Substitutions in a minibinder against a Megasphaera SIMPL domain-containing protein

The target is a SIMPL domain-containing protein from Megasphaera.

Target sequence: MGKFTIRGKASMNCTYDMVTLEIEFYKDGNTANTAMDAVLTQCESFLSYLDSQGVPIDQIAMEQDEVERHYDEDNEEYYYTASRKIVIRMSFDMPFINMILDHVRQQNYDIAIESSYKLSNEREIHDELIKQAVANSKHRAEAIAATVGKKIIGIKSVSMNNYSEDSIRYCDMLAPDSLRYEKPKSLDLSNQLAANSTTESESVDVEWIID

Starting binder sequence: MEFEYSFNIRIKRSDGSEKEIDVNDIAGSGNPNLNVLLFEKLLKYRAFEEYPDAEKVSVDLLGIKERKR

Predicted starting complex, target first:
Amino acid sequence: MGKFTIRGKASMNCTYDMVTLEIEFYKDGNTANTAMDAVLTQCESFLSYLDSQGVPIDQIAMEQDEVERHYDEDNEEYYYTASRKIVIRMSFDMPFINMILDHVRQQNYDIAIESSYKLSNEREIHDELIKQAVANSKHRAEAIAATVGKKIIGIKSVSMNNYSEDSIRYCDMLAPDSLRYEKPKSLDLSNQLAANSTTESESVDVEWIID
Amino acid sequence: MEFEYSFNIRIKRSDGSEKEIDVNDIAGSGNPNLNVLLFEKLLKYRAFEEYPDAEKVSVDLLGIKERKR
């Protein structure tokens, strides 16, 4: 009874079908209340807009609610910055995304926007790739065993090899210091989404038993 | 429908110390996202009143659950 290890691999070309928009609202104020009220007003306006356009509540996440005090040495006074992040997870729909971005521009909110691309079925894709990686290992192991007049009779062990390709896709530049933003560019999101697919992959090491 | 909201509040004071406070089971009706905004604002108001030297106040939503009362 013999044994040997064969690495199996599988990959699949996938097209992103979901987008995550991260929108950070921010405002300065002379008091904490002033800064907080200004951010609240913009966030309420934006959430009401999303509701009017039929964005389900469960696609919206509320994050990073902060108020911070700063000292301006030049004027010898305190000021406050308030910030809040709203995260929207939606399907890949360029007209709808652009409509949201156009609304943000029209309202002249003080915001920073980031986007990222997602696969809605990423888990199922990787489950299928694992199956294919094991089958690839088996096919290769059967060929080796047959060359020496033996057969695969079982598996002793399986080790998962999870590599993450460094993939950084950002459609927009965040507003710089002092909590001001540049006007978001809907073109950047469209170009990124139109240009990109991804190759998803899995790799396993399978220790086979032969006789 | 009425929900209960729970938050974690972190307050960084001017001496570098940090206070961490959990506030649980705040009741509210209506749109949960709007309620979170309003409750977080109220909690930050209180934080600056209790700690006038606060340099940073952060509020995290811990959860929302349906109220049974």

All structures and outcomes here are computed predictions, and none has been tested in the laboratory.

The first variant is Val57Tyr + Ser58Tyr, in the binder's third strand. Val57 makes a backbone hydrogen bond with target Val67, while Ser58 only grazes target Asp65 and Glu66. The variant comes out far behind in the prediction, so the starting design remains the parent, the best design so far and the basis for the next variant. Neither tyrosine can be placed reliably. Two adjacent rings may disrupt the strand pairing, though either alone could be responsible.

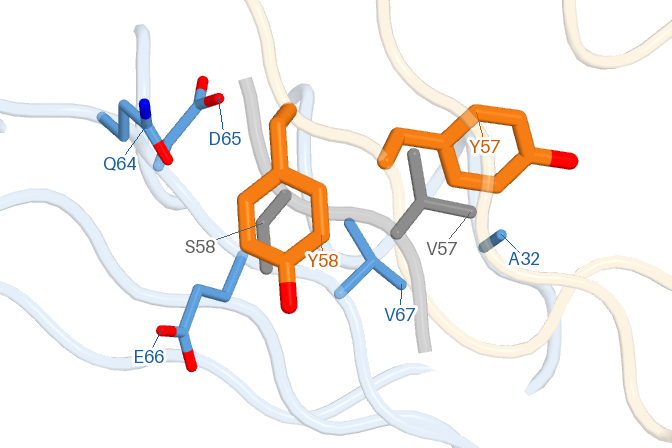
Val57Tyr + Ser58Tyr near target Ala32 and Gln64 to Val67, with old side chains gray, new ones orange and target residues blue. Here and below, any dashes link polar atoms that lie close in one sampled model; the discussion ignores those that don't recur across predictions.

Tyr45Ala + Ser58Arg changes the same lightly engaged serine and a tyrosine in the binder's helix, which lies against target Asn33 and Met36 and hydrogen-bonds to target Asp37. The pair is inferior by the score. Arg58 meets target Gln64 and forms a salt bridge with target Glu66, but Ala45 hardly reaches the target, and binder Asn33 loses target Met62. The new charge pair probably cannot make up for the lost packing.

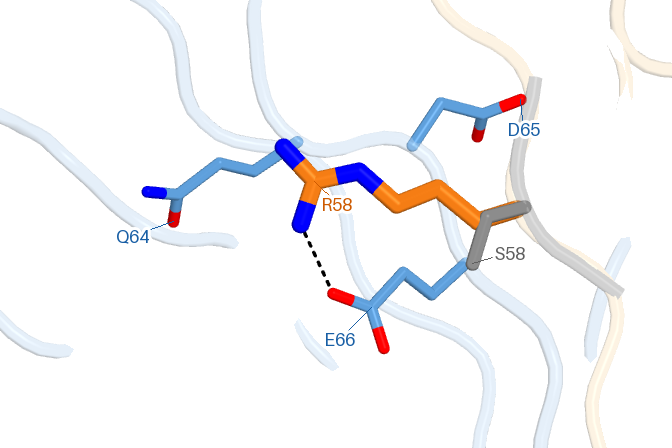
Ser58Arg beside target Gln64, Asp65 and Glu66.

Glu50Asp shortens a helix residue that has no consistent contact with the target. It is predicted to destabilize the complex. Asp50 also stays clear of the target, so contacts do not explain the result. Aspartate generally suits helices less well than glutamate, which may matter here.

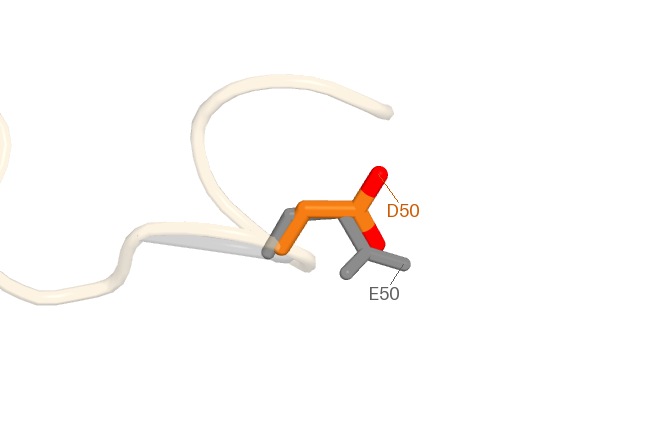
Glu50Asp, with no target residue near enough to draw.

Leu34Ile alters a helix residue that rests against target Glu44 and Leu47. This variant is superior by the score and becomes the parent. Ile34 keeps both partners, while binder Tyr45 loses its contact with target Met36 and its hydrogen bond to target Asp37. Branching nearer the backbone may fit this spot better, but the contacts offer no clear explanation.

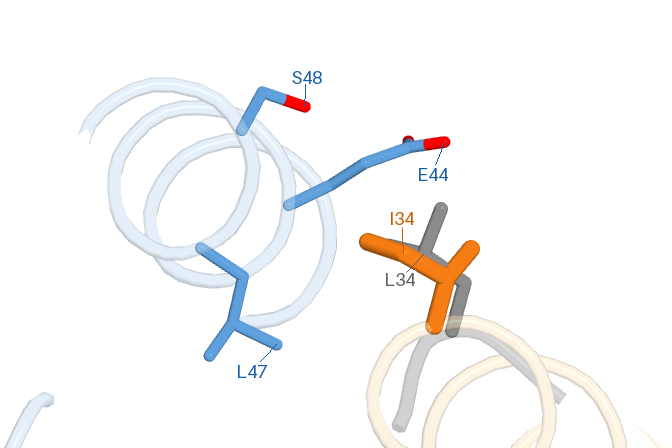
Leu34Ile beside target Glu44, Leu47 and Ser48.

Next comes Tyr45Gln + Lys56Glu. In the parent, Tyr45 touches target Asn33, and Lys56, on the third strand, forms a salt bridge with target Glu66 and lies along target Glu68. The prediction puts the variant far behind, with no dependable placement on the target. A glutamate facing two acidic residues would plausibly be repelled, although that effect cannot be separated from losing the tyrosine.

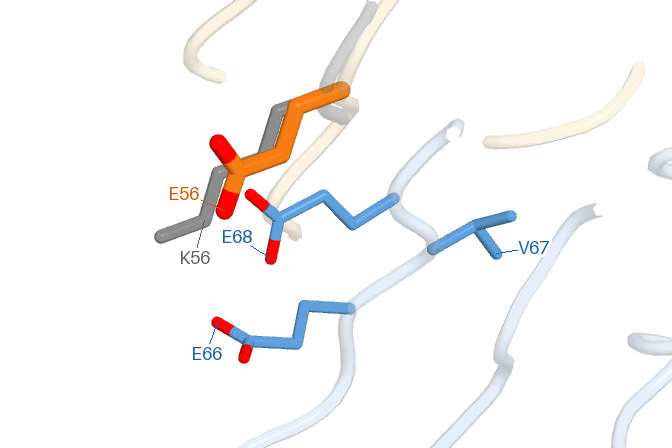
Lys56Glu, laid onto the parent's pose, near target Glu66, Val67 and Glu68.

Asn33Ser + Val57Ile replaces a helix asparagine that contacts target Leu47 and Met62, along with the valine paired to target Val67. By the score, it is far inferior. Ile57 keeps the backbone hydrogen bond and adds packing against target Val67, whereas Ser33 retains target Leu47 but loses Met62. The shorter serine may leave a gap, or the larger isoleucine may strain the strand pairing.

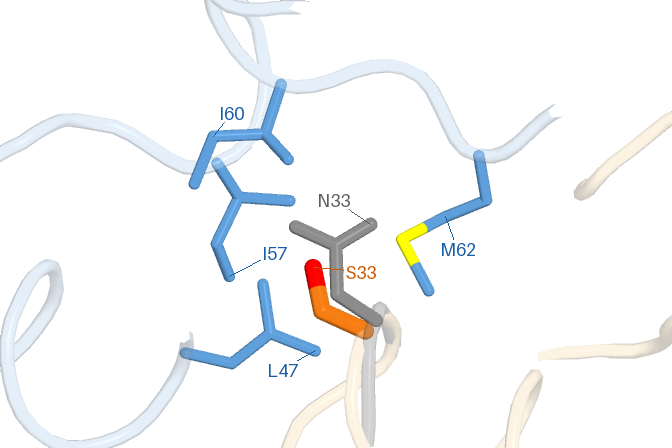
Asn33Ser among target Leu47, Ile57, Ile60 and Met62.

Leu38Tyr + Glu40Gln changes two helix positions. Leu38 only brushes target Leu40, while Glu40 forms a salt bridge with target Arg84 but also sits against the negatively charged target Asp65. The variant is predicted to stabilize the complex, and both substitutions join Ile34 in the parent. Tyr38 lies against target Leu40 and Glu44 and hydrogen-bonds to the latter. Gln40 still touches target Asp65 and hydrogen-bonds to target Arg84. The ring appears to extend the interface and the neutral amide to relieve repulsion, but their separate contributions are unknown.

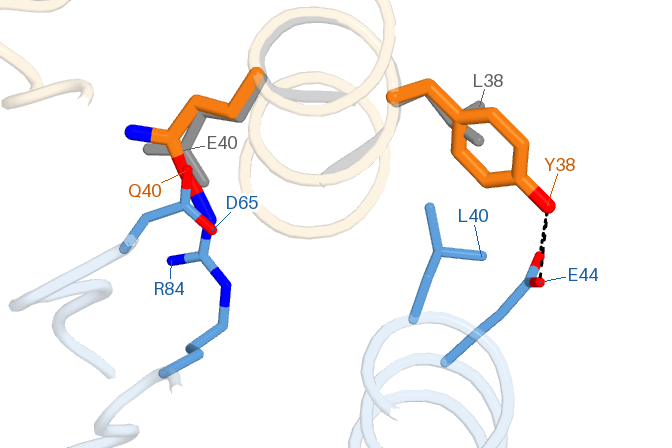
Leu38Tyr + Glu40Gln with target Leu40, Glu44, Asp65 and Arg84.

In Pro32Val + Leu37Met, also on the helix, the old proline touches target Ile57, and the old leucine nestles among target Cys43, Glu44, Leu47, Met62 and Arg84. The variant falls far behind in the prediction. Val32 makes no lasting contact, and Met37 gains target Leu40 but gives up Cys43 and Glu44. Binder Asn33 and Ile34 also lose target Leu47, and binder Lys41 loses target Leu40. Losses spread over several turns suggest that one or both substitutions shift the helix.

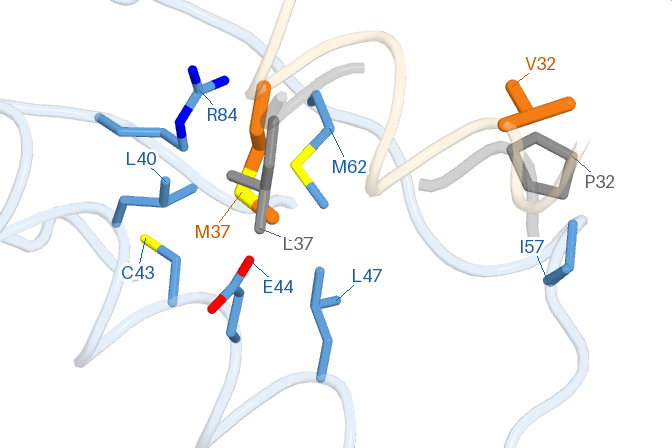
Pro32Val + Leu37Met with target residues including Cys43, Leu47, Ile57 and Met62.

Phe3Leu + Leu42Asp alters the first strand and the helix, at positions that do not regularly meet the target. It comes out ahead in the prediction, and both substitutions are carried forward. Neither new residue engages the target. Elsewhere, binder Phe48 gains contact with target Met36, and binder Lys41 loses its salt bridge to target Asp37. An indirect adjustment of the binder's fold is possible, but the cause is unclear.

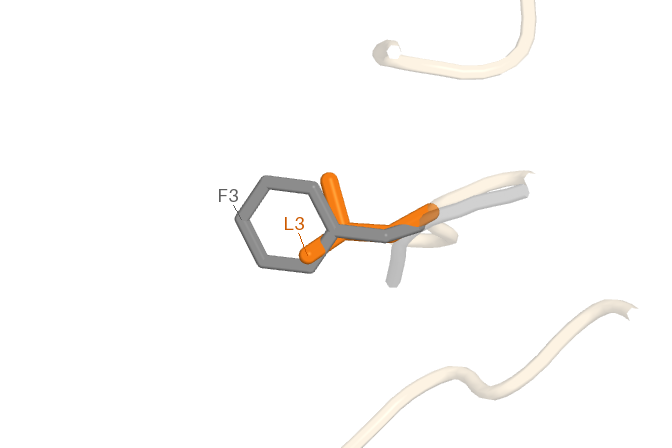
Phe3Leu, with no target residue within drawing range.

Glu55Lys reverses the charge of a third-strand residue joined to target Arg69 by a backbone hydrogen bond and a salt bridge. The variant is about level by the score, so the parent stays. Lys55 keeps the backbone bond without the salt bridge, and binder Ser14 gains a hydrogen bond to the same arginine. Either the salt bridge contributes little or the new bond offsets its loss.

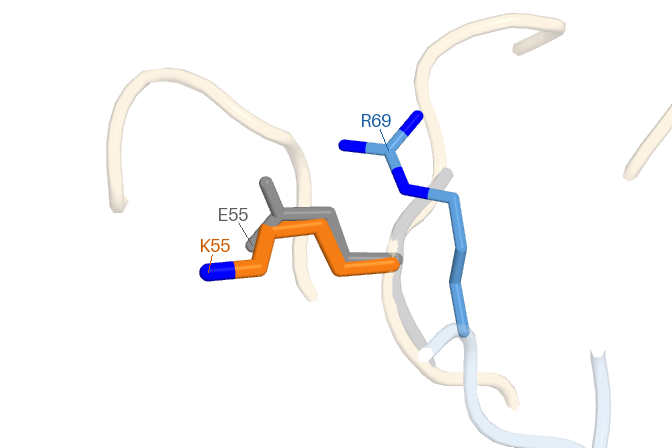
Glu55Lys beside target Arg69.

Leu37Tyr + Tyr38Ser changes neighbors on the helix. Leu37 is now surrounded by target Leu40, Cys43, Glu44, Leu47, Met62 and Arg84, while Tyr38 touches target Leu40 and hydrogen-bonds to target Glu44. The pair is predicted to destabilize the complex greatly, and the binder's position becomes uncertain. Tyrosine may be too bulky for the leucine's pocket, and serine too short to replace the ring next door.

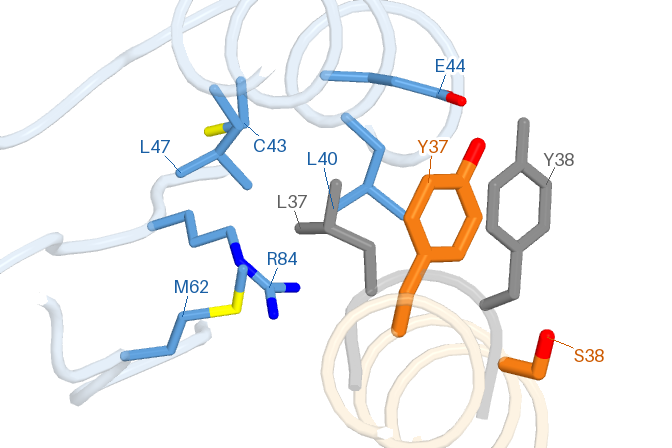
Leu37Tyr + Tyr38Ser with target Leu40, Cys43, Glu44, Leu47, Met62 and Arg84.

Leu37Phe changes only the leucine in that pocket. It is far inferior by the score, and no reliable arrangement of the complex emerges. Here the loss belongs to a single substitution. Because phenylalanine is also hydrophobic, the pocket seems to select for size and shape as well.

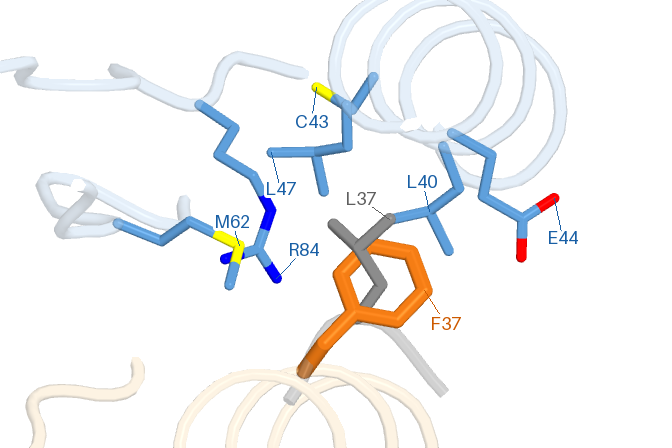
Leu37Phe among target Leu40, Cys43, Glu44, Leu47, Met62 and Arg84.

Asn31Pro + Tyr45Lys combines a loop change with a helix change. Asn31 skims target Asp51 and Ile57, and in the current parent Tyr45 again touches target Asn33 and Met36 and hydrogen-bonds to target Asp37. The variant comes out behind in the prediction. Pro31 has no regular partner, and Lys45 makes only glancing contact. Binder Lys41 regains its salt bridge to target Asp37, but binder Phe48 loses target Met36. A flexible lysine probably covers this patch less well than tyrosine, though the proline may also contribute.

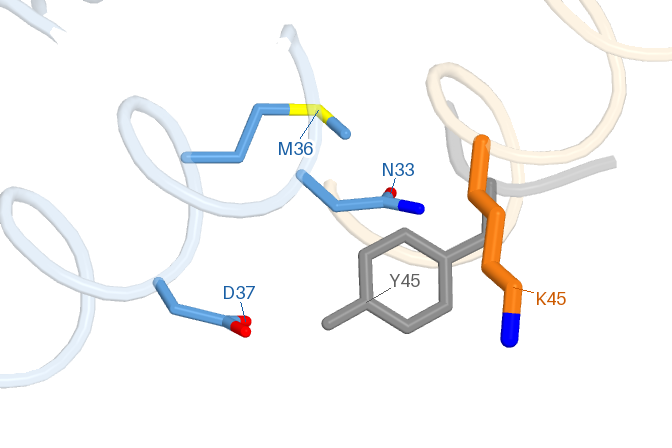
Tyr45Lys near target Asn33, Met36 and Asp37.

Leu37Arg + Glu55Arg replaces the pocket leucine and the glutamate paired with target Arg69. A large destabilization is predicted, and the new contacts cannot be assigned with confidence. Arg37 is the likelier cause, since it would bring a positive charge into a largely hydrophobic site beside target Arg84, whereas a positive lysine at position 55 makes little difference.

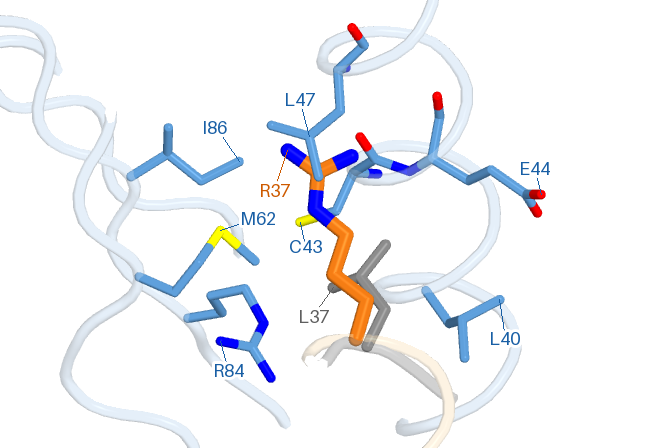
Leu37Arg, laid onto the parent's pose, with target residues including Leu47, Met62, Arg84 and Ile86.

Ile34Tyr + Tyr45Trp enlarges two helix residues. Ile34 touches target Leu47, and Tyr45 engages target Asn33, Met36 and Asp37. The result is inferior by the score. Tyr34 keeps target Leu47 and hydrogen-bonds to the backbone of target Ser48, but Trp45 makes only faint contact and lacks the tyrosine's hydrogen bond. Binder Asn31 gains target Ile57, binder Lys41 gains target Met36 and a salt bridge to Asp37, and binder Phe48 loses target Met36. A poorer fit around position 45 may outweigh the added contacts.

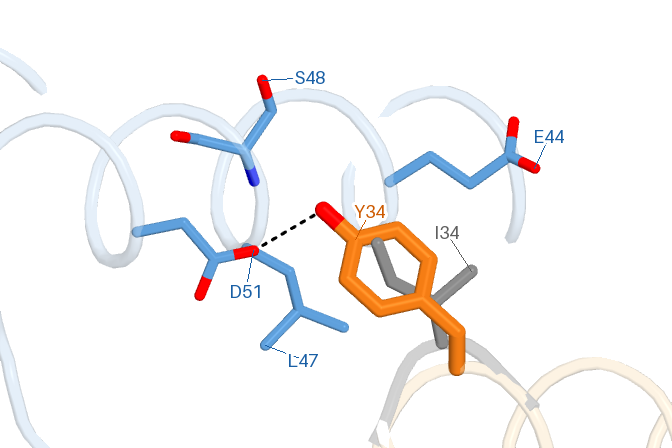
Ile34Tyr beside target Glu44, Leu47, Ser48 and Asp51.

The best design overall carries Phe3Leu + Leu34Ile + Leu38Tyr + Glu40Gln + Leu42Asp. It comes out far ahead of the starting design in the prediction, and its interface is modelled with confidence.

Final binder sequence: MELEYSFNIRIKRSDGSEKEIDVNDIAGSGNPNINVLYFQKDLKYRAFEEYPDAEKVSVDLLGIKERKR

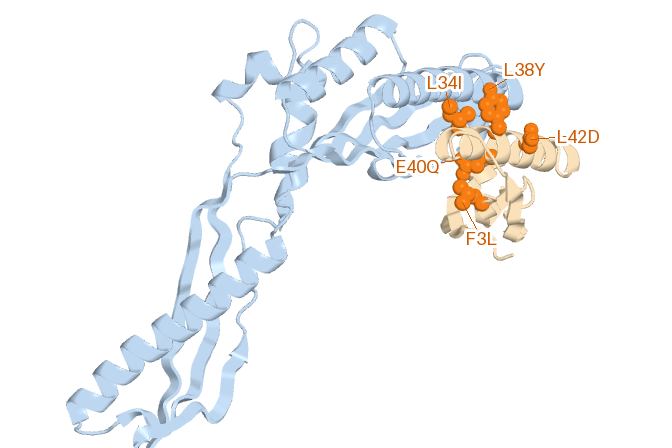
The final complex, with the target pale blue, the binder pale orange and side chains that differ from the start as orange spheres.

For this target, the predictions favor a helix laid across a largely hydrophobic patch, together with a strand paired to the target's own. Binder position 37 anchors the helix and prefers leucine: phenylalanine alone fares far worse, as do pairs containing methionine, tyrosine or arginine there. Nearby, the favored binder has Pro32 against target Ile57, Asn33 reaching target Met62, and Ile34 on target Leu47. Tyr38 and Gln40 are favored as a pair, placing a hydrogen-bonding ring by target Glu44 and a neutral amide between target Asp65 and Arg84. Farther along, binder Lys44 pairs with target Asp65, and binder Tyr45 and Phe48 cover the area around target Met36. Every variant replacing Tyr45 falls behind, though each also carries a second substitution.

On the strand, binder positions 55, 57 and 59 make backbone hydrogen bonds with target Arg69, Val67 and Asp65, respectively. Position 55 tolerates either glutamate or lysine, while paired substitutions suggest keeping valine at 57 and a positive residue at 56, facing target Glu66 and Glu68. Away from the interface, the predictions prefer Leu3 with Asp42, and glutamate over aspartate at 50. They argue against bulk or charge at position 37, an acid facing the target's acidic strand, and giving up close packing for an extra salt bridge.